Engineer: The target is a MarR family transcriptional regulator from Pseudomonadota.

Target sequence: MKVQEMAGHLIRRLNQTSTHIFAKQMQEDGVDLTPVQFAAMDTIASNPGIDQAGVAAKIAYDRATIGGVIDRLVQKGHVTRTVSEKDRRAREVRLTETGRALFQEILPKVERMQDEMLQELTPQERRIFLDLSRKALGKSAPQETD

Starting minibinder sequence: QSKEEAKALIRFFLAQDPELRKAYREFRRFKKEGNDSSADMAHEQFAQLFSQLSYAFGIYNEAFLSFVFSYVYNNFDDFDFDDDDFDDDDQ

Modelled complex:
Amino acid sequence: MKVQEMAGHLIRRLNQTSTHIFAKQMQEDGVDLTPVQFAAMDTIASNPGIDQAGVAAKIAYDRATIGGVIDRLVQKGHVTRTVSEKDRRAREVRLTETGRALFQEILPKVERMQDEMLQELTPQERRIFLDLSRKALGKSAPQETD
Amino acid sequence: QSKEEAKALIRFFLAQDPELRKAYREFRRFKKEGNDSSADMAHEQFAQLFSQLSYAFGIYNEAFLSFVFSYVYNNFDDFDFDDDDFDDDDQ
């Protein structure tokens, strides 16, 4: 089997397409966010009082690198970080009012980006694609919040 | 001391991994161009690759790694590890 026919290669190309679509939308909106920064904001919005380690776990991101992602979001005024009363090593994170407003503005656009990414698939094929993707991830598959 | 350990490790890993070098060079280029979103993406890729190398070499100290990533981010203009691999700053 040629490498170009392997799942890892196809997934990498789909990720490149997804990243390109995201970057294009952010440029059109004048918004300075990366996909990982947006994923962190989504997780924080869905889990008030979550700490940095929790964000990393929920988005399957490396614990050593999540600090940089959160640093950028704090620098941009979208997130605040405080020391947990229960564990002084833990950093609780929350969206600011402006960060929440930005997140709410961008969320529906991000949801529509799936349509562009998967535009060559019928609605039935998209459902199958998502179902098979979740099955392939097994216990690693994202779970719905609440 | 931690700063010098970080510099040494950055140089060592950049010598080992072409993909890490690419991410590092893209980060610096985009920062200098003022393209903050592309710079952030390149830095995120650099951090992920660096962490993977670190773990393969038995380095798990999250605070140290976080310092490395912050150092690279904040010193993009003053220090070029690719150009400085053979730069003997004896001054």

Analyst: All structures and binding effects here are computed, and would need experiments to confirm them.

Engineer: The first step changes the binder's Glu44 to Asp, in helix 3. What does that do?

Analyst: Glu44 hydrogen-bonds to the target's Thr34 and rests against it. The mutation is predicted to be severely damaging, and no reliable bound arrangement emerges. Asp keeps the charge but is one carbon shorter, so reach probably matters here. The starting design remains the incumbent, the best so far and the base for the next step.

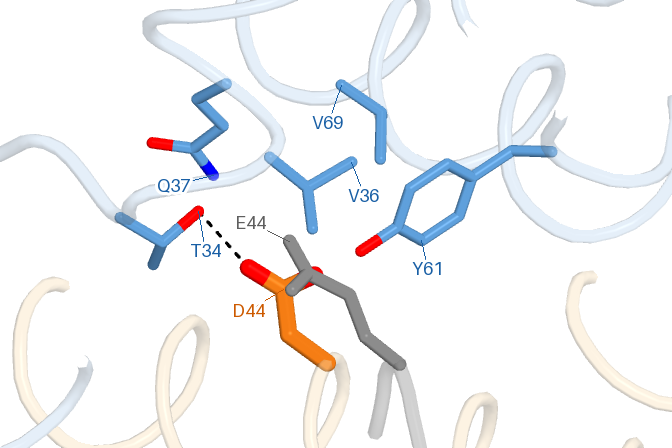
Glu44 to Asp, with the old side chain in gray, the new one in orange, and target residues including Thr34 and Val36 in blue. These views use one predicted model apiece and draw its polar contacts as dashes; the text goes by what most predictions agree on, which may be fewer bonds.

Engineer: What about Gln48 to Asn together with Tyr55 to Phe, both in helix 3?

Analyst: Gln48 lies against the target's Tyr61, while Tyr55 touches and hydrogen-bonds to its Asp62. This variant is a poorer predicted binder. It docks differently, with Asn48 grazing the target's Arg12 and Gln16, and Phe55 meeting its Val3. Losing the tyrosine hydroxyl may contribute, but the two mutations cannot be judged separately.

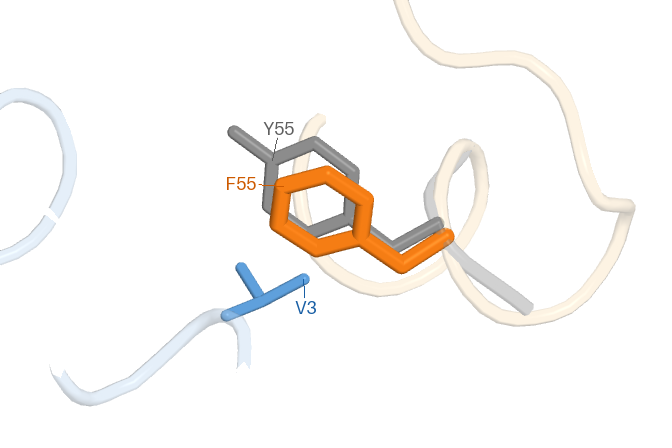
Tyr55 to Phe beside target Val3, with the old binder laid onto the new pose.

Engineer: And Gln48 to Trp alone, at that contact with the target's Tyr61?

Analyst: It is predicted to be tolerated, with no clear gain, so the incumbent stays. Trp48 still meets Tyr61, suggesting there is room for a large ring. The binder's Glu44 gains contact with target Val69, while its Tyr55 and Ser66 lose their hydrogen bonds to the target.

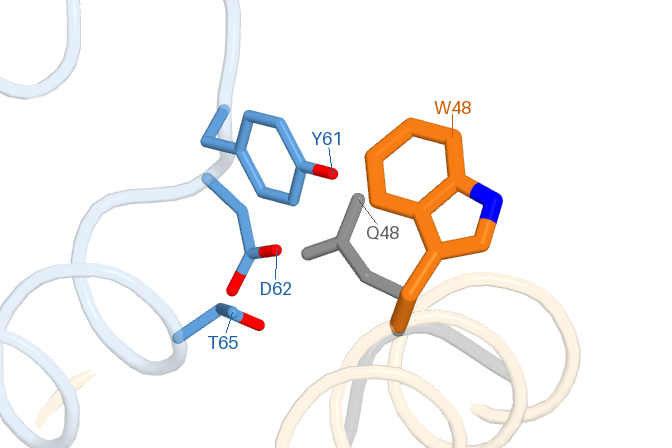
Gln48 to Trp with target Tyr61, Asp62 and Thr65.

Engineer: In helix 4, how does Leu65 to Phe fare?

Analyst: Leu65 sits against the target's Ala64. With Phe, the modelled interaction gets weaker. The ring still touches Ala64, and the shifts elsewhere resemble those of the previous step, but binder Tyr55 now also loses its packing against target Asp62. The extra bulk may disturb how neighboring residues settle.

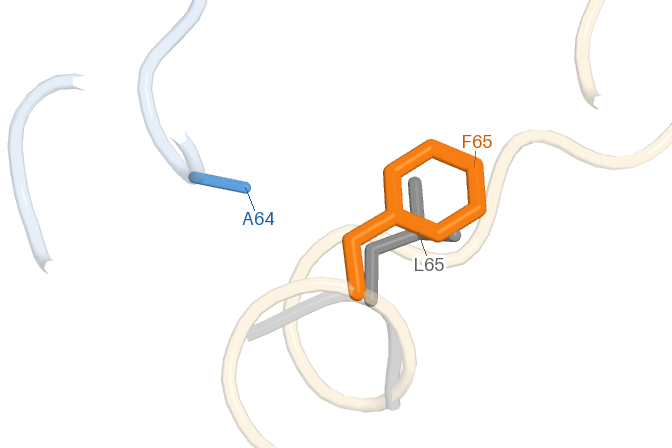
Leu65 to Phe beside target Ala64.

Engineer: Back in helix 3, what happens with Asp40 to Thr?

Analyst: Asp40 forms a salt bridge with the target's Lys76, hydrogen-bonds to its Gln37 and leans on its Arg72, though the target's negative Asp32 is also close. The mutation is predicted to destabilize the complex greatly, leaving no dependable pose. Thr cannot form a salt bridge, which probably outweighs any relief from repulsion.

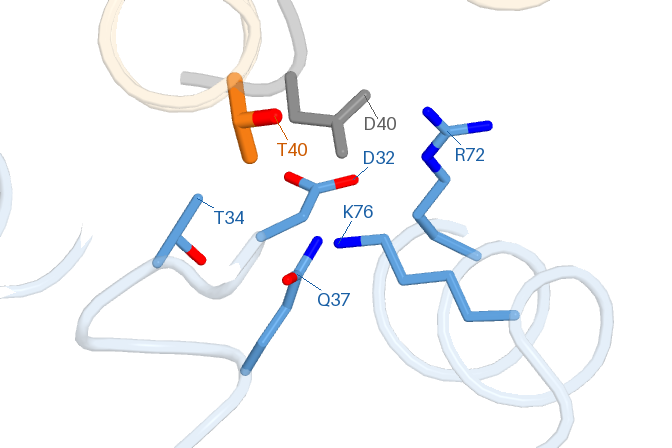
Asp40 to Thr among target Asp32, Gln37, Arg72 and Lys76.

Engineer: Suppose Gln48 to Asp is paired with Phe69 to Ile.

Analyst: Gln48 contacts the target's Tyr61, and Phe69, in helix 4, covers its Ala64 and Thr65. The pair is predicted to be damaging. Asp48 only brushes Thr65, and Ile69 scarcely reaches Ala64 and Thr65. Both replacements are smaller, so lost packing is a plausible cause, though either could be responsible.

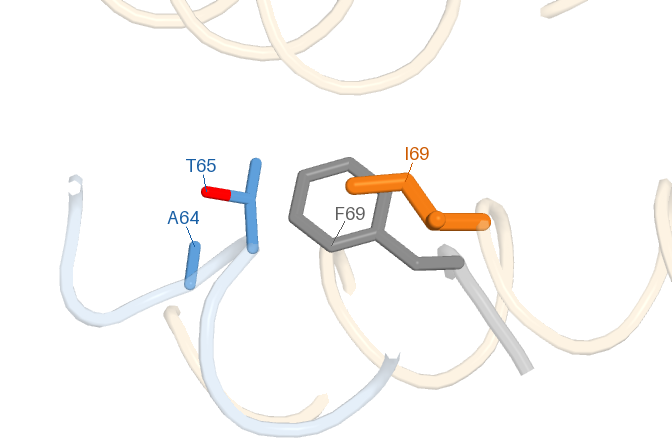
Phe69 to Ile with target Ala64 and Thr65.

Engineer: Asp40 to Lys reverses the charge that sits near the target's Asp32 and pairs with its Lys76. What follows?

Analyst: The modelled interaction gets far weaker, and the binder cannot be placed with confidence. Lys might complement Asp32, but it would also face the target's positive Arg72 and Lys76, which seem to count for more.

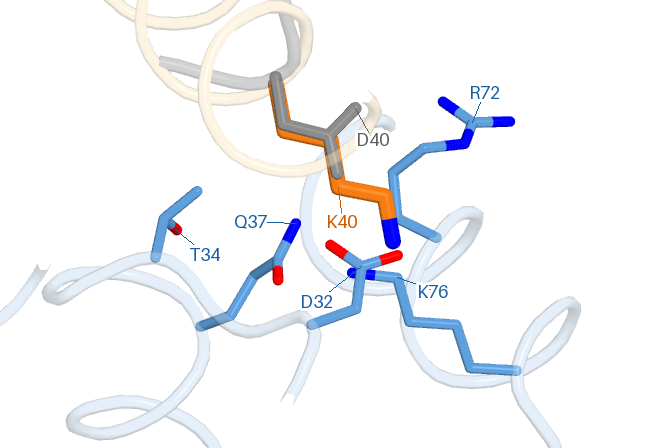
Asp40 to Lys, laid onto the earlier pose, near target Asp32, Arg72 and Lys76.

Engineer: How about Glu44 to Arg, at the hydrogen bond to target Thr34?

Analyst: That gives a much poorer predicted binder, with no trustworthy docking geometry. Arg is longer and oppositely charged. Taken with the Asp result, this suggests the site needs both the length and the chemistry of Glu.

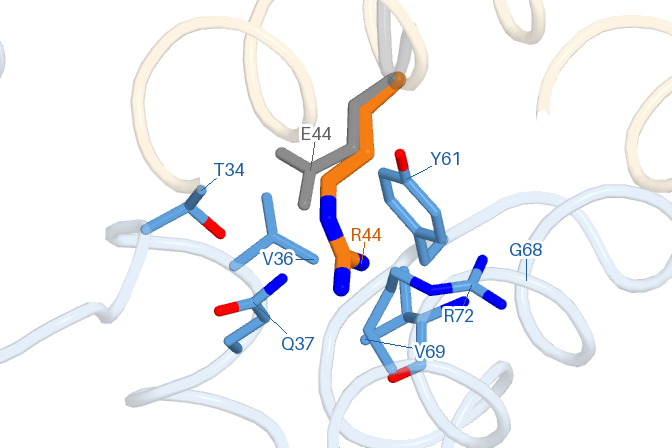
Glu44 to Arg, laid onto the earlier pose, near target Thr34, Val36, Val69 and Arg72.

Engineer: What does Ser51 to Arg do in helix 3?

Analyst: Ser51 makes only glancing contact with the target's Asp62, Ala64 and Thr65. Arg is predicted to be highly damaging, and the pose becomes uncertain. Although Asp62 offers an opposite charge, there may simply be no space for such a long side chain.

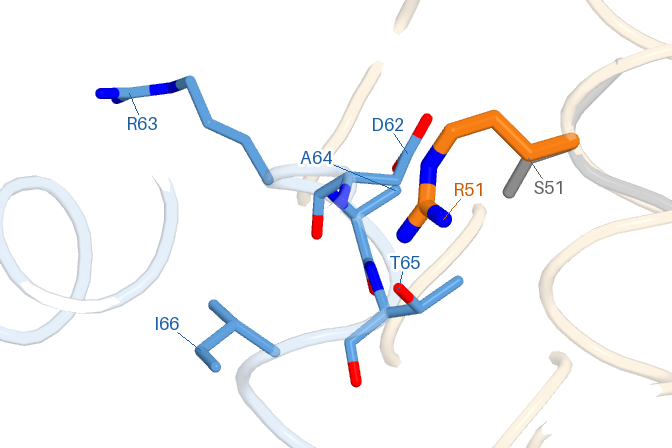
Ser51 to Arg, laid onto the earlier pose, near target Asp62, Ala64 and Thr65.

Engineer: And Met41 to His, in the same helix?

Analyst: Met41 nestles against the target's Thr19 and Thr34. The mutation is predicted to destabilize the complex. His41 keeps Thr19 but loses Thr34. Elsewhere, binder Glu44 picks up target Val69, and binder Ser66 loses its hydrogen bond to the backbone of target Ala64. A rigid, polar ring probably follows this surface less well than flexible Met.

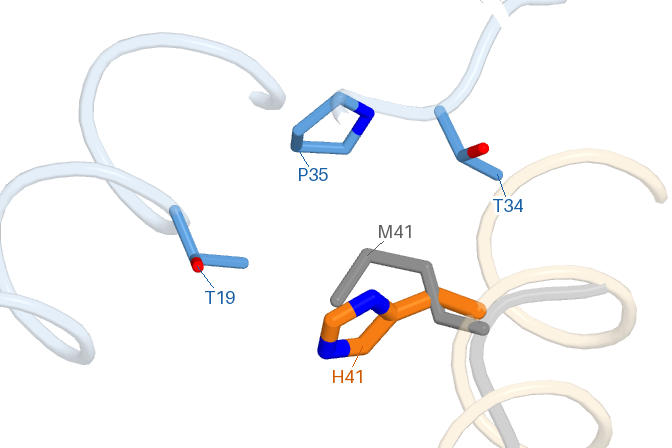
Met41 to His with target Thr19, Thr34 and Pro35.

Engineer: The next step is Asp36 to Ser, also in helix 3. How does it compare?

Analyst: Asp36 holds its negative charge close to the target's Asp32. Ser is predicted to be advantageous, and this variant becomes the incumbent. Ser36 hydrogen-bonds to Asp32, so the gain likely comes from replacing a repulsion with an attraction: a neutral hydroxyl can donate a hydrogen bond to the carboxylate.

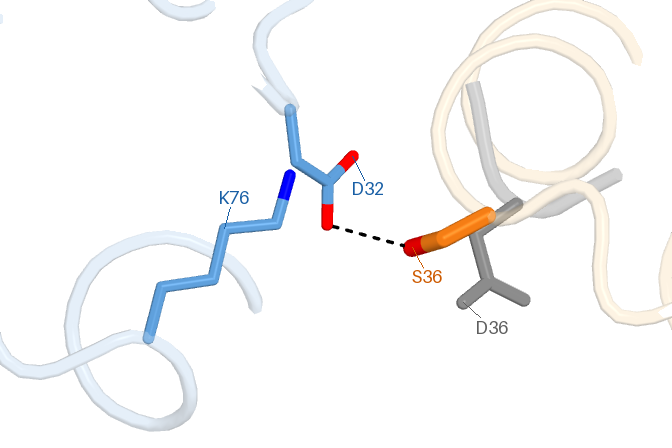
Asp36 to Ser with target Asp32 and Lys76.

Engineer: With Ser36 carried forward, what about Asp40 to Asn plus Tyr73 to Ile?

Analyst: Asp40 still engages the target's Gln37, Arg72 and Lys76, and Tyr73, in helix 4, lies against that same Arg72. Together the mutations are predicted to destabilize the complex severely, and no clear binding mode remains. Asn keeps the shape of Asp without its charge, so the lost salt bridge is a suspect, but removing the aromatic ring could matter too.

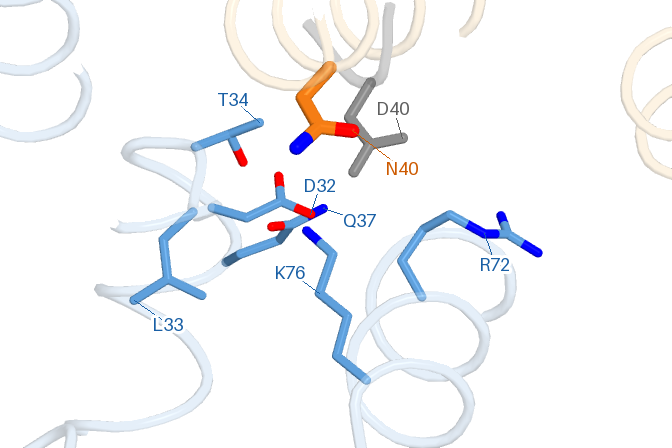
Asp40 to Asn, laid onto the earlier pose, near target Gln37, Arg72 and Lys76.

Engineer: Asp40 to Gly removes the side chain facing target Gln37, Arg72 and Lys76. What is the result?

Analyst: It is a far poorer predicted binder than the incumbent, again without a reliable pose. Gly can also loosen a helix, but the feature shared by every replacement here is loss of the carboxylate, which makes that the likeliest explanation.

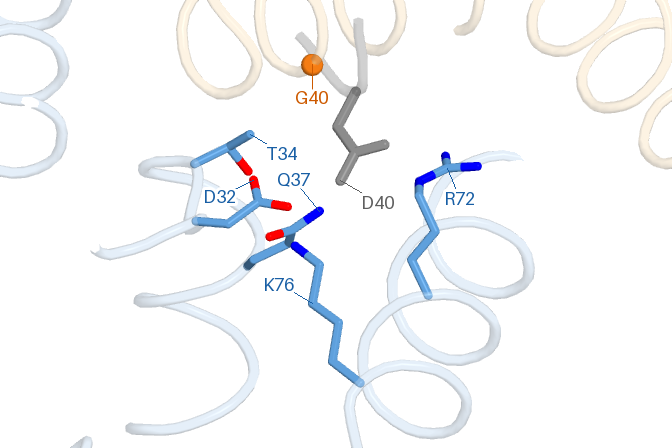
Asp40 to Gly among target Asp32, Gln37, Arg72 and Lys76.

Engineer: How does Ala47 to Thr turn out, in helix 3?

Analyst: Ala47 tucks against the target's Thr65. The modelled interaction gets weaker with this mutation. Thr47 keeps that contact and even adds a hydrogen bond to Thr65, so the contacts do not explain the result. One possibility is that a branched side chain suits the helix less well than Ala.

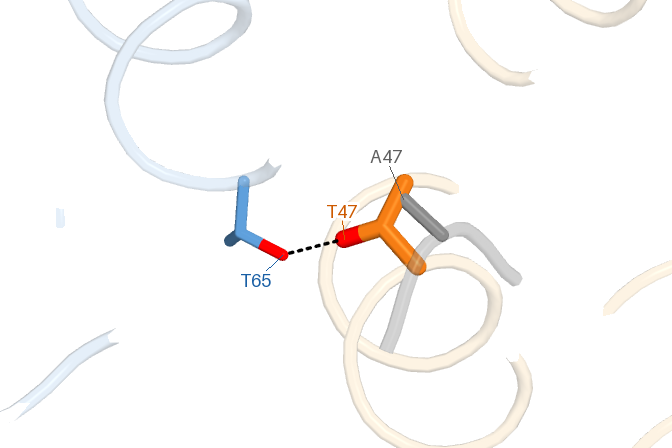
Ala47 to Thr beside target Thr65.

Engineer: What about Met41 to Ser?

Analyst: In the incumbent, Met41 spans the target's Thr19, Thr34 and Pro35. Ser is predicted to be very damaging. It retains only a faint touch on Thr34. Along with the His result, this suggests that the patch needs a long, nonpolar side chain to cover it.

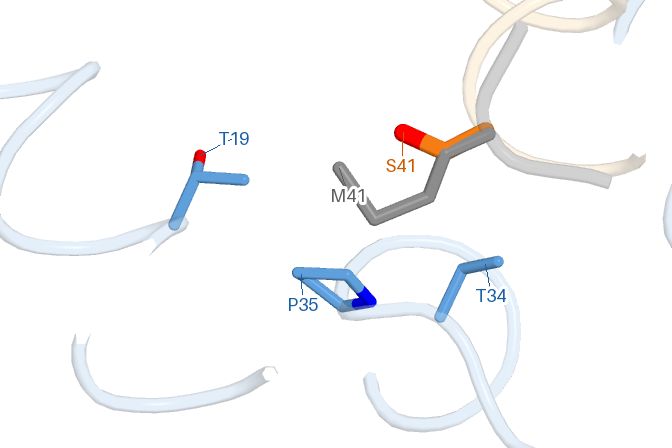
Met41 to Ser with target Thr19, Thr34 and Pro35.

Engineer: And Glu44 to Ala combined with Ser66 to Met?

Analyst: Glu44 hydrogen-bonds to the target's Thr34 and touches both it and Val36, while Ser66, in helix 4, bonds to the backbone of target Ala64. The modelled interaction gets much weaker, with no convincing placement of the binder. Neither new side chain can make those hydrogen bonds. Losing Glu44 could be enough, given the earlier steps, but the share due to Met66 is unknown.

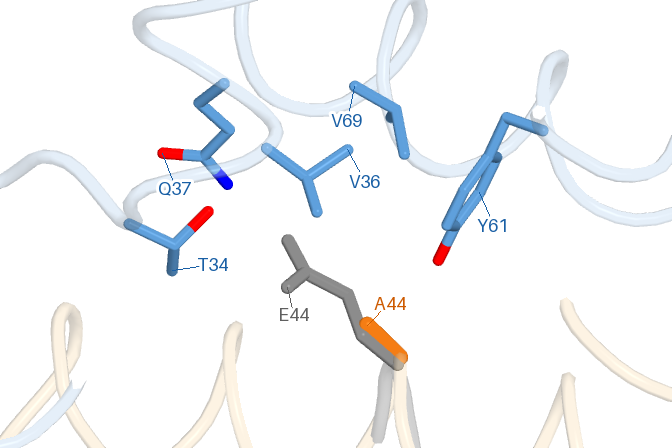
Glu44 to Ala, laid onto the earlier pose, near target Thr34, Val36 and Val69.

Engineer: What happens with Leu65 to Asn, where the binder rests on target Ala64?

Analyst: The mutation is predicted to stabilize the complex, and it joins Ser36 in the new incumbent. Asn65 hardly touches Ala64, but Tyr60, in a binder loop, now lies against the target's Asp62 and hydrogen-bonds to it. Less hydrophobic bulk at position 65 may let that loop settle, which would also fit the opposite result with Phe.

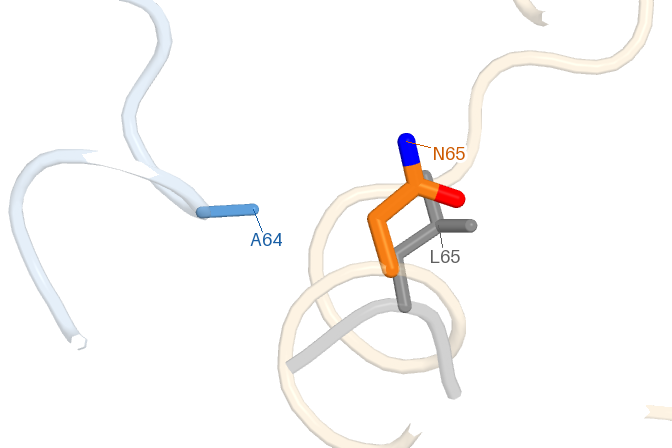
Leu65 to Asn beside target Ala64.

Engineer: From that design, how do Ser37 to Tyr and Tyr73 to Trp fare together?

Analyst: Ser37, in helix 3, hydrogen-bonds through its backbone to the target's Asp32, and Tyr73 contacts the target's Arg72. The variant is a better predicted binder and becomes the incumbent. Tyr37 spreads over the target's Ala23, Leu33 and Thr34, while Trp73 stays against Arg72. That arginine also gains a hydrogen bond from binder Ser36 and a salt bridge with binder Asp40, although Met41 loses target Thr19. The larger rings probably cover more surface, but neither mutation can be credited alone.

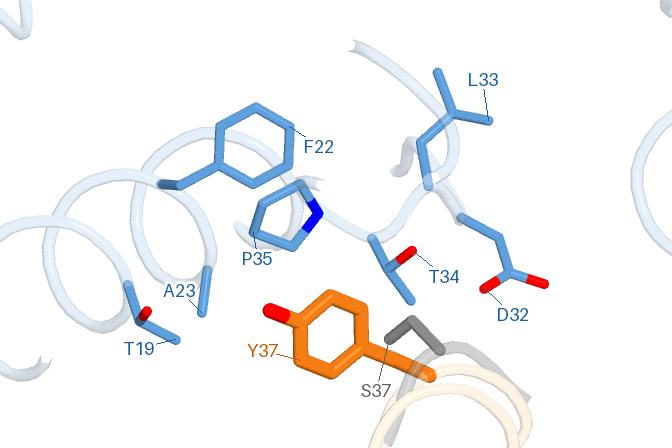
Ser37 to Tyr with target Ala23, Asp32, Leu33 and Thr34.

Engineer: Which design comes out best overall?

Analyst: The one carrying Asp36 to Ser, Ser37 to Tyr, Leu65 to Asn and Tyr73 to Trp. It is a far better predicted binder than the start, and its interface is modelled with confidence.

Final sequence: QSKEEAKALIRFFLAQDPELRKAYREFRRFKKEGNSYSADMAHEQFAQLFSQLSYAFGIYNEAFNSFVFSYVWNNFDDFDFDDDDFDDDDQ

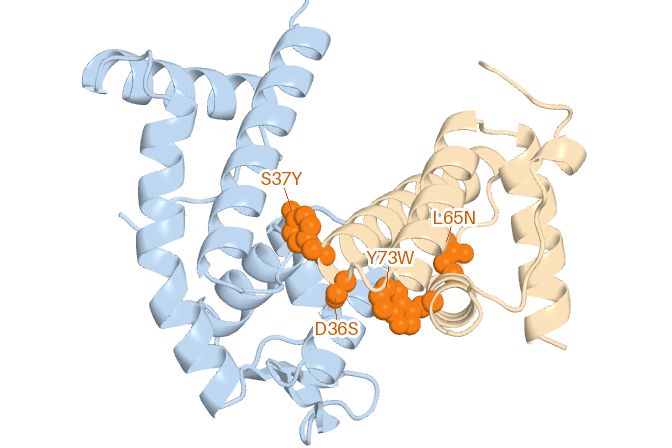
The whole final complex, with the target in pale blue, the binder in pale orange and the side chains that differ from the start as orange spheres.

Engineer: So what does this target want from a binder?

Analyst: The predictions favor two acidic anchors on helix 3: Asp40, facing the target's Gln37, Arg72 and Lys76, and Glu44, long enough to reach its Thr34. Beside them, they favor flexible, nonpolar Met41 over target Thr34 and Pro35, and a neutral hydrogen-bond donor at binder position 36, opposite target Asp32. Binder positions 47 and 51 do best with small side chains, whereas position 48 accepts Gln or Trp against target Tyr61.

Aromatic residues at binder positions 37, 69 and 73 also feature in the favored design, though their support comes only from paired mutations. At position 65, polar Asn is preferred to Leu or Phe, perhaps because it lets binder Tyr60 meet target Asp62. The predictions argue against replacing either acidic anchor, putting a negative charge at 36, using a short or polar residue at 41, or adding bulk at 47, 51 or 65.